Side-chain swaps in an antibody Fv modelled against a MerR-type protein

The target is an HTH merR-type domain-containing protein from Lentilactobacillus.

Target sequence: MKLTLNETAARFNVTPAVIDDYIKNGLVPSRTDATAVADFDETDMYWMDMVHCFIENGSSIDDVKQLIKHCNI

Starting Fv, with heavy (HC) and light (LC) chains each numbered sequentially: VH: EVQLLESGGGLVQPGGSLRLSCAASGFTFSSYSMSWVRQAPGKGLEWVSAIFRNGDFTYYADSVKGRFTISRDNSKNTLYLQMNSLRAEDTAVYYCAKEQFYFDYWGQGTLVTVSS VL: DIQMTQSPSSLSASVGDRVTITCRASQSGIVYLNWYQQKPGKAPKLLIYAADNLESGVPSRFSGSGSGTDFTLTISSLQPEDFATYYCQQLDVDLRWTFGQGTKVEIK

The two are predicted to dock like this:
């Protein structure tokens, strides 16, 4: 099942700009094109959900970026 | 204190079914994805299944797809694993685990034995 | 699928020794690499997340390093309570959770 940007933002109770920030900051490994902000699939949802969970628990975007930085592909 | 308590394990014949439960406490259960991870006797760890915090997306290892169903009831702080068409190779201790890119808390496990 | 191979499969060491366990992926694509400790009859316990981040409450003698396909868990000064089996675990871009086969550490 694929979701639009607006549906994705609604799922996480955030604005579309927040989802766009996650992607532009490289926090969604399944999104290689930072300008492609539609047609999110289940894999994209997993990565976004995990990032969002950290944010809800007090992490900043920069905190999550630092976490990913050490486990580069 | 975070606590995860699995139950529902036991002895079952091949082809049978079993439902595991995991009672969660000490954290906001509805805010986290959950996983099942299993360990066959004397063997290593194998991830089995994961479910999103609101239950709308589920993920399965290839070895269990079509046979196992993960679910959750956030009003009861409980994670479930429905296991159908069980095989001898499903014999393992089954752990529920709280996940956030990694498994930071684990239950003590419940043993499932599939044998004639 | 990415296979994770730990080296060694088992080892014996004395209290105070420096212990190094490696974890190697069969291919690239790893996003997160984590380390767990499991004592006999107990559930696994998280030690290191995202290669080099020490989990809260874990002694500072444990550390992680590495990137890409090669990762290392180090115990700087082995203690008697460190008798356990250690597992690496990866999460890759395609949402595959894969554990290494484990490394059993015995204290002499």
């Amino acid at each position: 099942m694929k979701l639009t940007l607006n549906e994705t933002a609604a799922r996480f109770n955030v604005t579309p700009a927040v989802i766009d920030d996650y992607i532009k900051n490289g926090l969604v490994p399944s999104r290689t094109d930072a300008t492609a902000v539609a047609d999110f699939d289940e894999t994209d949802m997993y990565w976004m959900d995990m990032v969002h969970c950290f944010i809800e628990n007090g992490s900043s975007i920069d905190d999550v970026k630092q976490l990913i930085k050490h486990c580069n592909i | 204190e975070v606590q995860l308590l699995e139950s529902g394990g036991g002895l079952v014949q091949p082809g049978g079914s079993l439902r595991l439960s995991c009672a969660a406490s000490g954290f906001t259960f509805s805010s986290y994805s959950m996983s099942w991870v299993r360990q066959a006797p004397g063997k290593g760890l194998e991830w089995v299944s994961a479910i999103f915090r609101n239950g709308d997306f589920t993920y399965y290892a290839d070895s269990v797809k079509g046979r196992f169903t993960i679910s959750r009831d956030n009003s009861k702080n409980t994670l479930y694993l429905q296991m159908n068409s069980l095989r001898a190779e499903d014999t393992a201790v089954y752990y529920c685990a709280k996940e956030q890119f990694y498994f930071d808390y684990w239950g003590q496990g419940t043993l499932v034995t599939v044998s004639s | 699928d990415i296979q994770m191979t730990q080296s060694p499969s088992s080892l014996s060491a004395s209290v105070g020794d420096r212990v190094t366990i490696t974890c190697r992926a069969s291919q690239s694509g790893i996003v997160y690499l984590n380390w767990y400790q499991q004592k006999p009859g107990k559930a696994p316990k998280l030690l290191i997340y995202a290669a080099d981040n020490l989990e809260s409450g874990v002694p500072s003698r444990f550390s992680g390093s590495g990137s890409g396909t090669d990762f290392t868990l180090t115990i700087s000064s082995l203690q008697p309570e460190d008798f356990a089996t250690y597992y690496c675990q990866q999460l890759d871009v395609d949402l595959r959770w894969t554990f290494g086969q484990g490394t059993k550490v015995e204290i002499k």

All structures and binding effects described here are computational predictions, not experimental measurements.

The first design is HC D56N + HC Y102V. HC D56, in CDR-H2, forms a salt bridge with target R11, while HC Y102, in CDR-H3, rests against target F54. The pair is expected to weaken binding, so the starting Fv remains the current lead. No reliable bound structure emerges, but losing either the charge or the aromatic ring could be responsible.

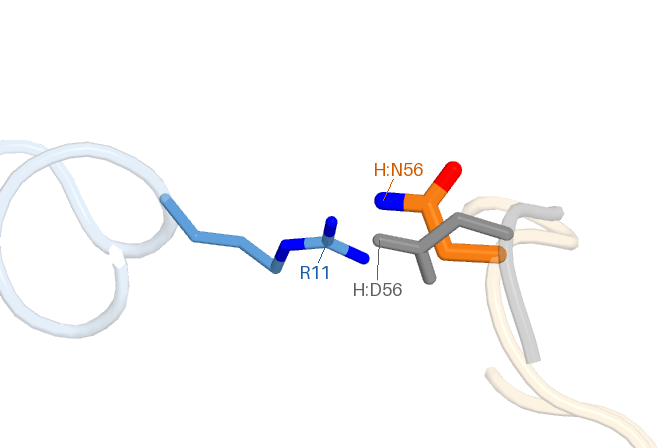
HC D56N beside target R11, with the old side chain in gray, the new one in orange and the target's residues in blue. Throughout, dashed lines are the polar contacts of just the one model drawn; some don't hold up in repeat predictions, and the text doesn't count them.

HC F57G removes a CDR-H2 ring that lies against target R11, E42 and M45. Predicted affinity decreases relative to the current lead, and the binding position becomes uncertain. Glycine offers no side chain and frees the backbone, so this site probably needs some bulk.

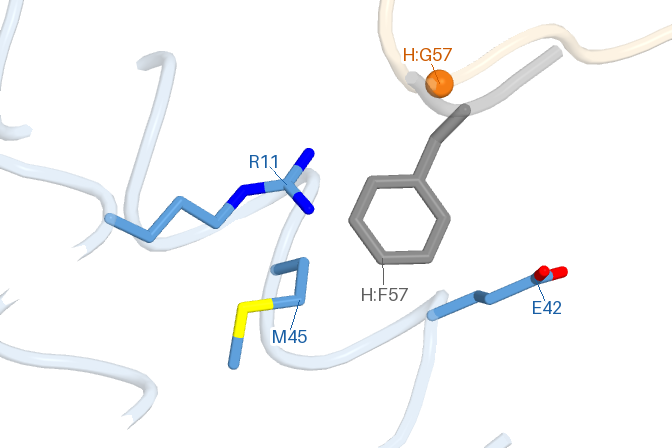
HC F57G with target R11, E42 and M45.

The binder is next altered in CDR-L3 by LC V93F + LC W97L. The valine contacts target P29 and I73 and hydrogen-bonds through its backbone to W47, while the tryptophan only grazes target Y46. The modelled grip loosens, and the complex is poorly defined. Phenylalanine may crowd the valine's site, although the loss of tryptophan could also matter.

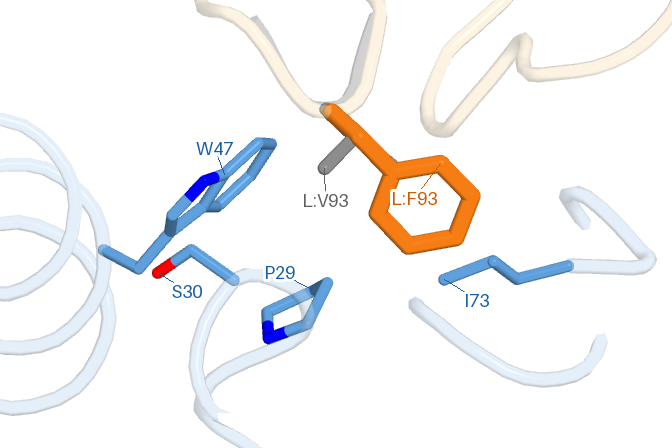
LC V93F with target P29, S30, W47 and I73.

LC G29N + LC L95G changes a CDR-L1 glycine at the fringe of target I73 and a CDR-L3 leucine lying against target T43, Y46 and W47. This binder is predicted to bind far less tightly and cannot be placed with confidence. Glycine at LC 95 may leave the target's rings uncovered and the loop too mobile, but the two swaps are not separated.

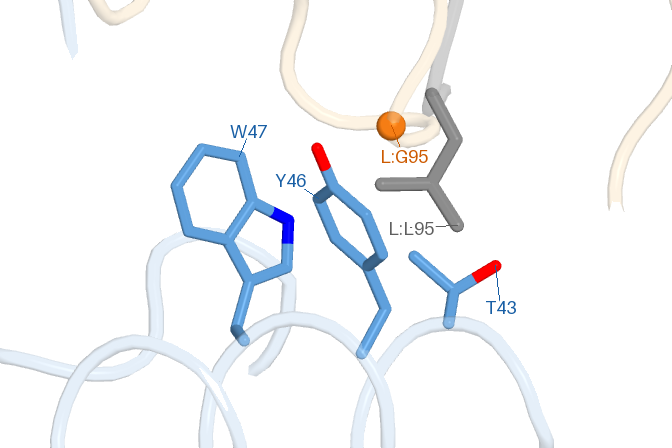
LC L95G with target T43, Y46 and W47.

In HC Y59V + LC V31W, the CDR-H2 tyrosine leans on target E42 and hydrogen-bonds to its backbone, and the CDR-L1 valine sits against target P29, W47 and I73. The swaps are expected to weaken binding. The model yields no dependable contacts, though valine cannot supply tyrosine's hydroxyl and tryptophan may be too large for LC 31.

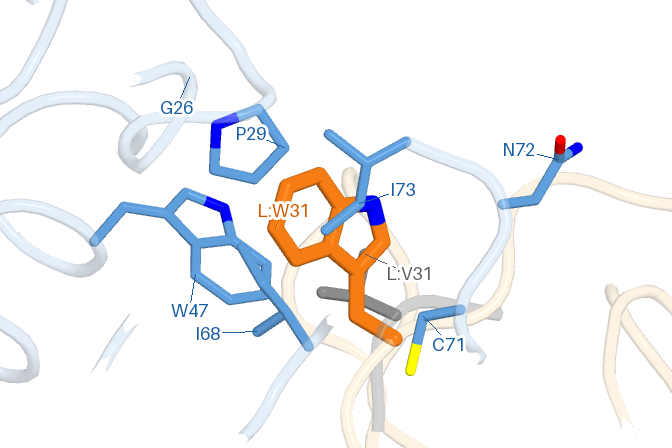
LC V31W among target residues including P29, W47 and I73.

HC Y32T + HC S33H alters CDR-H1, where the tyrosine contacts target C53 and the serine just reaches target D49 and M50. Computed affinity is roughly maintained, and the current lead stays. Threonine makes no lasting contact, but histidine meets target Y46, D49 and M50 and hydrogen-bonds to D49. HC R53 also moves against target D49 and loses its salt bridge with E56. The gains and losses may simply cancel.

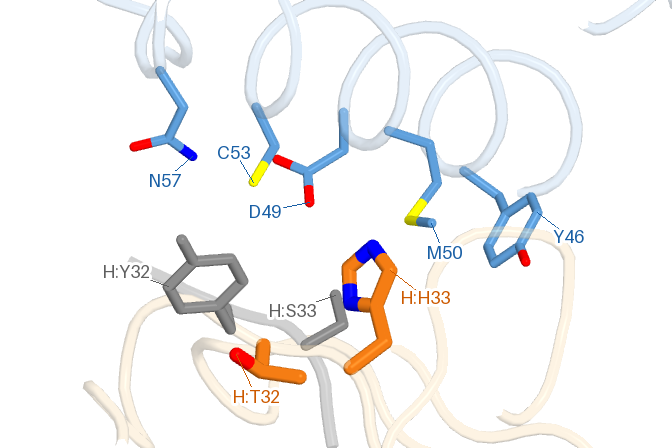
HC Y32T + HC S33H with target Y46, D49, M50, C53 and N57.

HC Y32N + LC V93F replaces the same tyrosine on target C53 and the valine beside target P29, I73 and W47. The predicted grip is loosened, with no trustworthy bound arrangement. Both designs containing LC V93F fare worse, which suggests limited room there, although neither tests it alone.

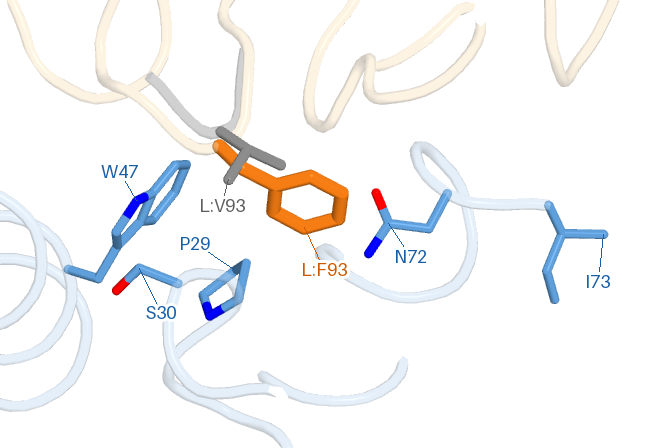
LC V93F with target P29, S30, W47, N72 and I73.

HC F101L + HC Y102W changes adjacent CDR-H3 rings, the first contacting target W47, M50 and F54, the second F54 alone. The resulting binder is predicted to bind more tightly and becomes the current lead, carrying both swaps forward. Leucine keeps the old contacts and adds target Y46, while tryptophan spans target F54 and L67. A flexible aliphatic side chain beside a broader ring plausibly covers this hydrophobic helical surface more fully.

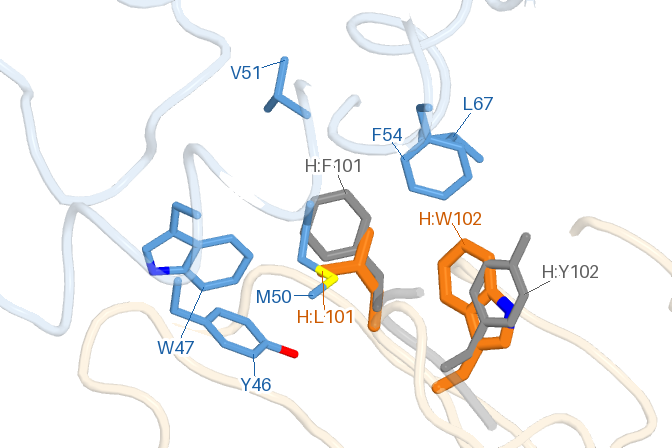
HC F101L + HC Y102W with target Y46, W47, M50, V51, F54 and L67.

HC F57Y + LC Y32R changes the ring against target R11, E42 and M45 and a CDR-L1 tyrosine against target W47, L67 and I68. It is expected to weaken binding greatly, and no convincing complex forms in the model. Placing arginine's charge in a hydrophobic patch is a likely cost, but the added hydroxyl at HC 57 may contribute.

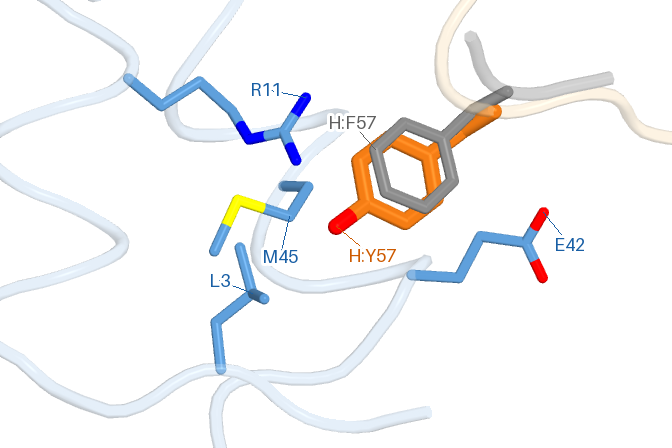
HC F57Y with target L3, R11, E42 and M45.

HC D56Y + LC D92G replaces the aspartate paired with target R11 and a CDR-L3 aspartate that skims target W47. Predicted affinity falls below that of the current lead. Tyrosine contacts target M1 and R11 and hydrogen-bonds to the latter, glycine still skims W47, and HC F57 loses contact with R11. A neutral hydrogen bond may be a poor substitute for the salt bridge.

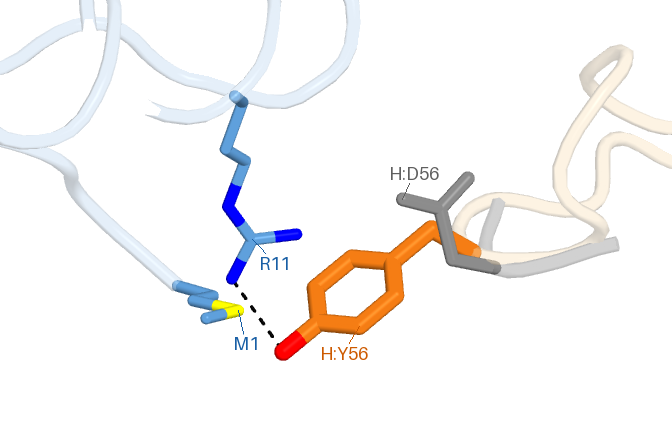
HC D56Y with target M1 and R11.

CDR-H3 is then altered by HC Q100H + HC L101F. The glutamine rests on target F54, and the leucine on Y46, W47, M50 and F54. The modelled grip slackens. Yet phenylalanine retains those partners, histidine contacts target M50, C53 and F54 and hydrogen-bonds to the M50 backbone, and LC V31 gains target I68. The contacts do not explain this decline.

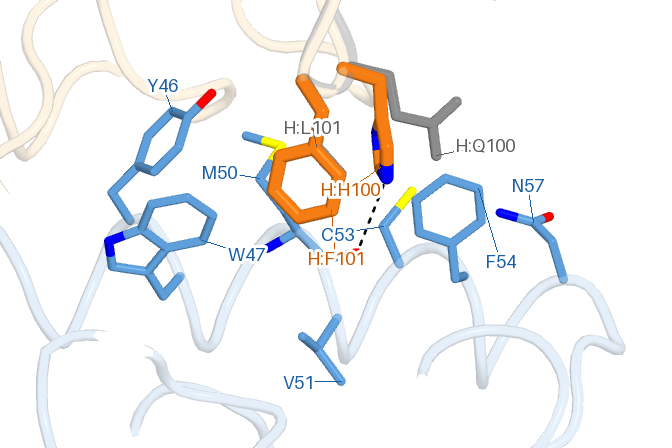
HC Q100H + HC L101F among target residues including Y46, W47, M50, C53 and F54.

HC L101I + LC D52Y changes that same leucine and a CDR-L2 aspartate that, in the current lead, only brushes target H70. This binder is predicted to bind about as tightly and is not carried forward. Isoleucine keeps its packing only with target M50 and adds a hydrogen bond from its backbone to Y46, while tyrosine settles against H70. Better coverage at the edge may offset poorer coverage at the centre.

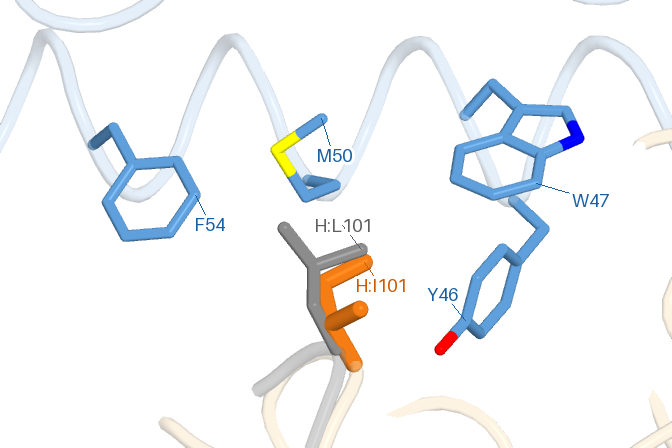
HC L101I with target Y46, W47, M50 and F54.

HC F57L + LC L95P replaces the ring on target R11, E42 and M45 and the leucine on target T43, Y46 and W47. The combination is expected to improve binding, and both swaps enter the current lead. HC L57 keeps the ring's partners and adds target M1. Proline contacts just target Y46, but neighbouring LC D94 now hydrogen-bonds through its backbone to target T43. Proline may hold CDR-L3 in a useful shape, as glycine would not, though neither swap can be credited alone.

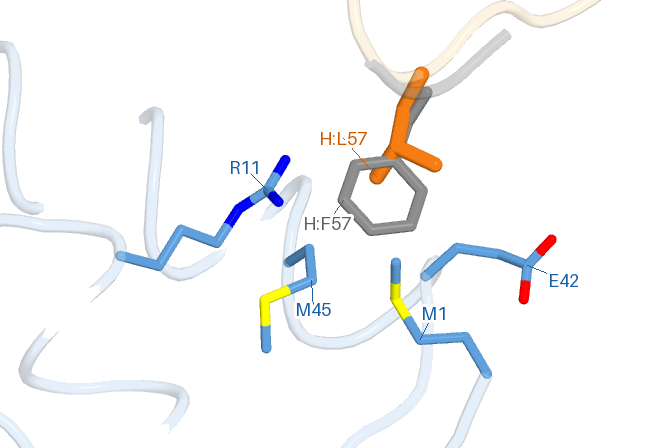
HC F57L with target M1, R11, E42 and M45.

HC S31A + HC D56A trims a CDR-H1 serine in marginal contact with target C53 and the aspartate bridging to target R11. Computed affinity decreases. Both alanines only graze those partners, LC V93 gains packing with target W47, and HC E99 in CDR-H3 loses packing with target Y46. The missing salt bridge is the likeliest cause, since the designs with asparagine and tyrosine at HC 56 also decline.

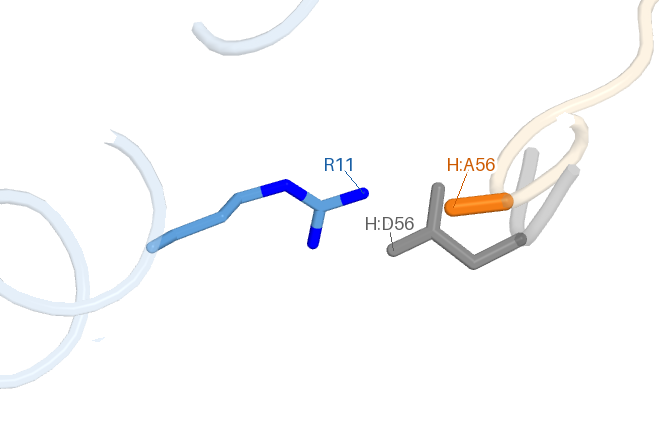
HC D56A with target R11.

HC F52L exchanges a CDR-H2 ring that now contacts target M45, Y46 and D49. The predicted grip tightens, and the swap joins the current lead. Leucine keeps Y46 and D49 but gives up M45, so added contact cannot account for this single-swap gain. The smaller side chain may let the loop sit more comfortably against the helix.

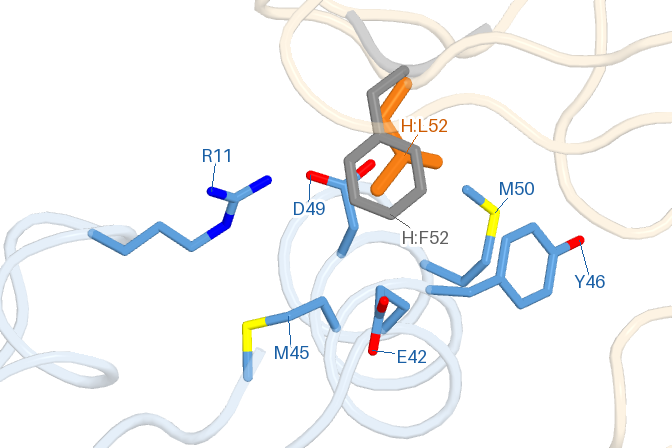
HC F52L among target residues including M45, Y46 and D49.

LC L91P changes a CDR-L3 leucine lying against target Y46 and W47. The binder is predicted to bind less tightly than the current lead. Proline retains only W47, and although LC P95 gains target T43, packing is lost between HC R53 and target C53, HC L57 and target R11, and HC L101 and target Y46. Proline's shorter reach and constrained backbone probably disturb the fit across both chains.

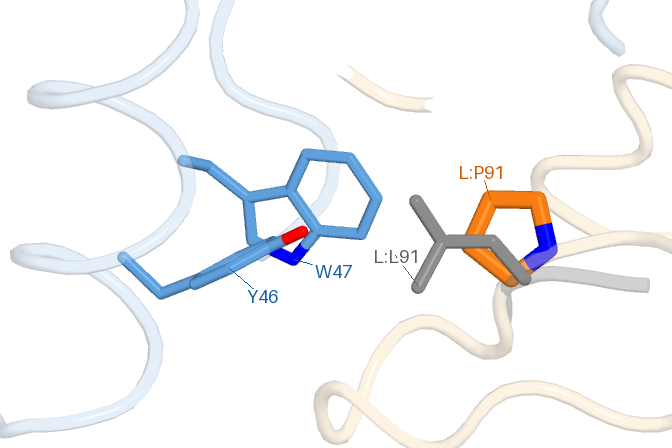
LC L91P with target Y46 and W47.

HC N54L + HC L57F alters CDR-H2, where the asparagine lightly touches target R11 and the leucine now contacts M1, R11 and M45. The pair is expected to leave binding about as it is and is not retained. The new leucine lies against target R11, and phenylalanine adds E42. HC L52 gains target M45, and HC Y59 hydrogen-bonds to the target Y46 backbone. HC R53 gains packing with target D49 but loses C53 and its hydrogen bond to the D49 backbone. These exchanges appear to balance.

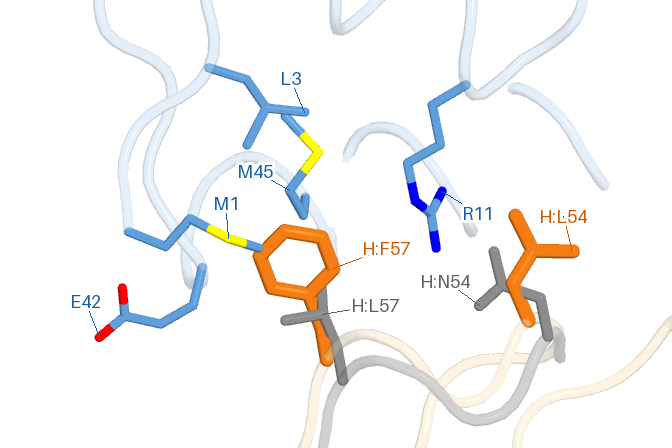
HC N54L + HC L57F with target M1, L3, R11, E42 and M45.

The best design overall is therefore HC F52L + HC F57L + HC F101L + HC Y102W + LC L95P. It has a confidently modelled interface and is predicted to bind far better than the starting Fv.

Its sequence: VH: EVQLLESGGGLVQPGGSLRLSCAASGFTFSSYSMSWVRQAPGKGLEWVSAILRNGDLTYYADSVKGRFTISRDNSKNTLYLQMNSLRAEDTAVYYCAKEQLWFDYWGQGTLVTVSS VL: DIQMTQSPSSLSASVGDRVTITCRASQSGIVYLNWYQQKPGKAPKLLIYAADNLESGVPSRFSGSGSGTDFTLTISSLQPEDFATYYCQQLDVDPRWTFGQGTKVEIK

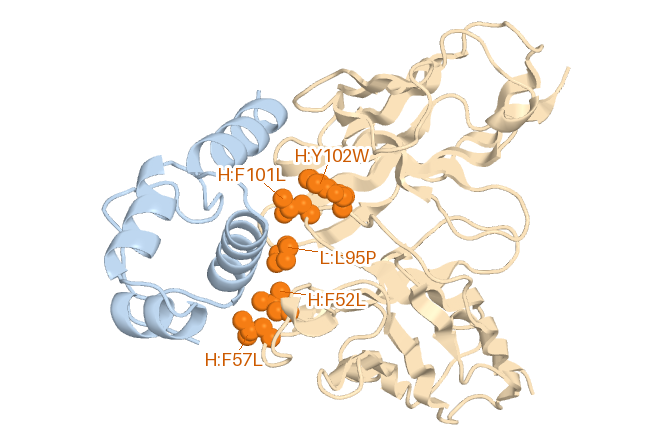
The whole final complex, with the target in pale blue, the binder in pale orange and the side chains that differ from the start as orange spheres.

The predictions favor close hydrophobic coverage of target Y46, W47, M50, F54 and L67. Leucine at HC 101 and LC 91, tryptophan at HC 102 and tyrosine at LC 32 supply much of it, with compact valines at LC 31 and LC 93 beside target P29. Leucine suits HC 52 better than phenylalanine, HC 57 accepts either, and proline is accommodated at LC 95.

Around this core, the favored design pairs HC D56 with target R11 and HC R53 with target D49 and E56. It also keeps hydrogen bonds from HC Y59 to the target E42 backbone, HC E99 to target Y46 and LC D52 to target H70.

The clearest swaps to avoid are glycine at HC 57 and proline at LC 91, each tested alone. Paired swaps argue less directly against removing the charge at HC 56, placing large rings at LC 31 or LC 93, and introducing arginine at LC 32 or glycine at LC 95. Overall, the predictions favor side chains that fit the hydrophobic surface and preserve the surrounding salt bridges over those that merely add contacts.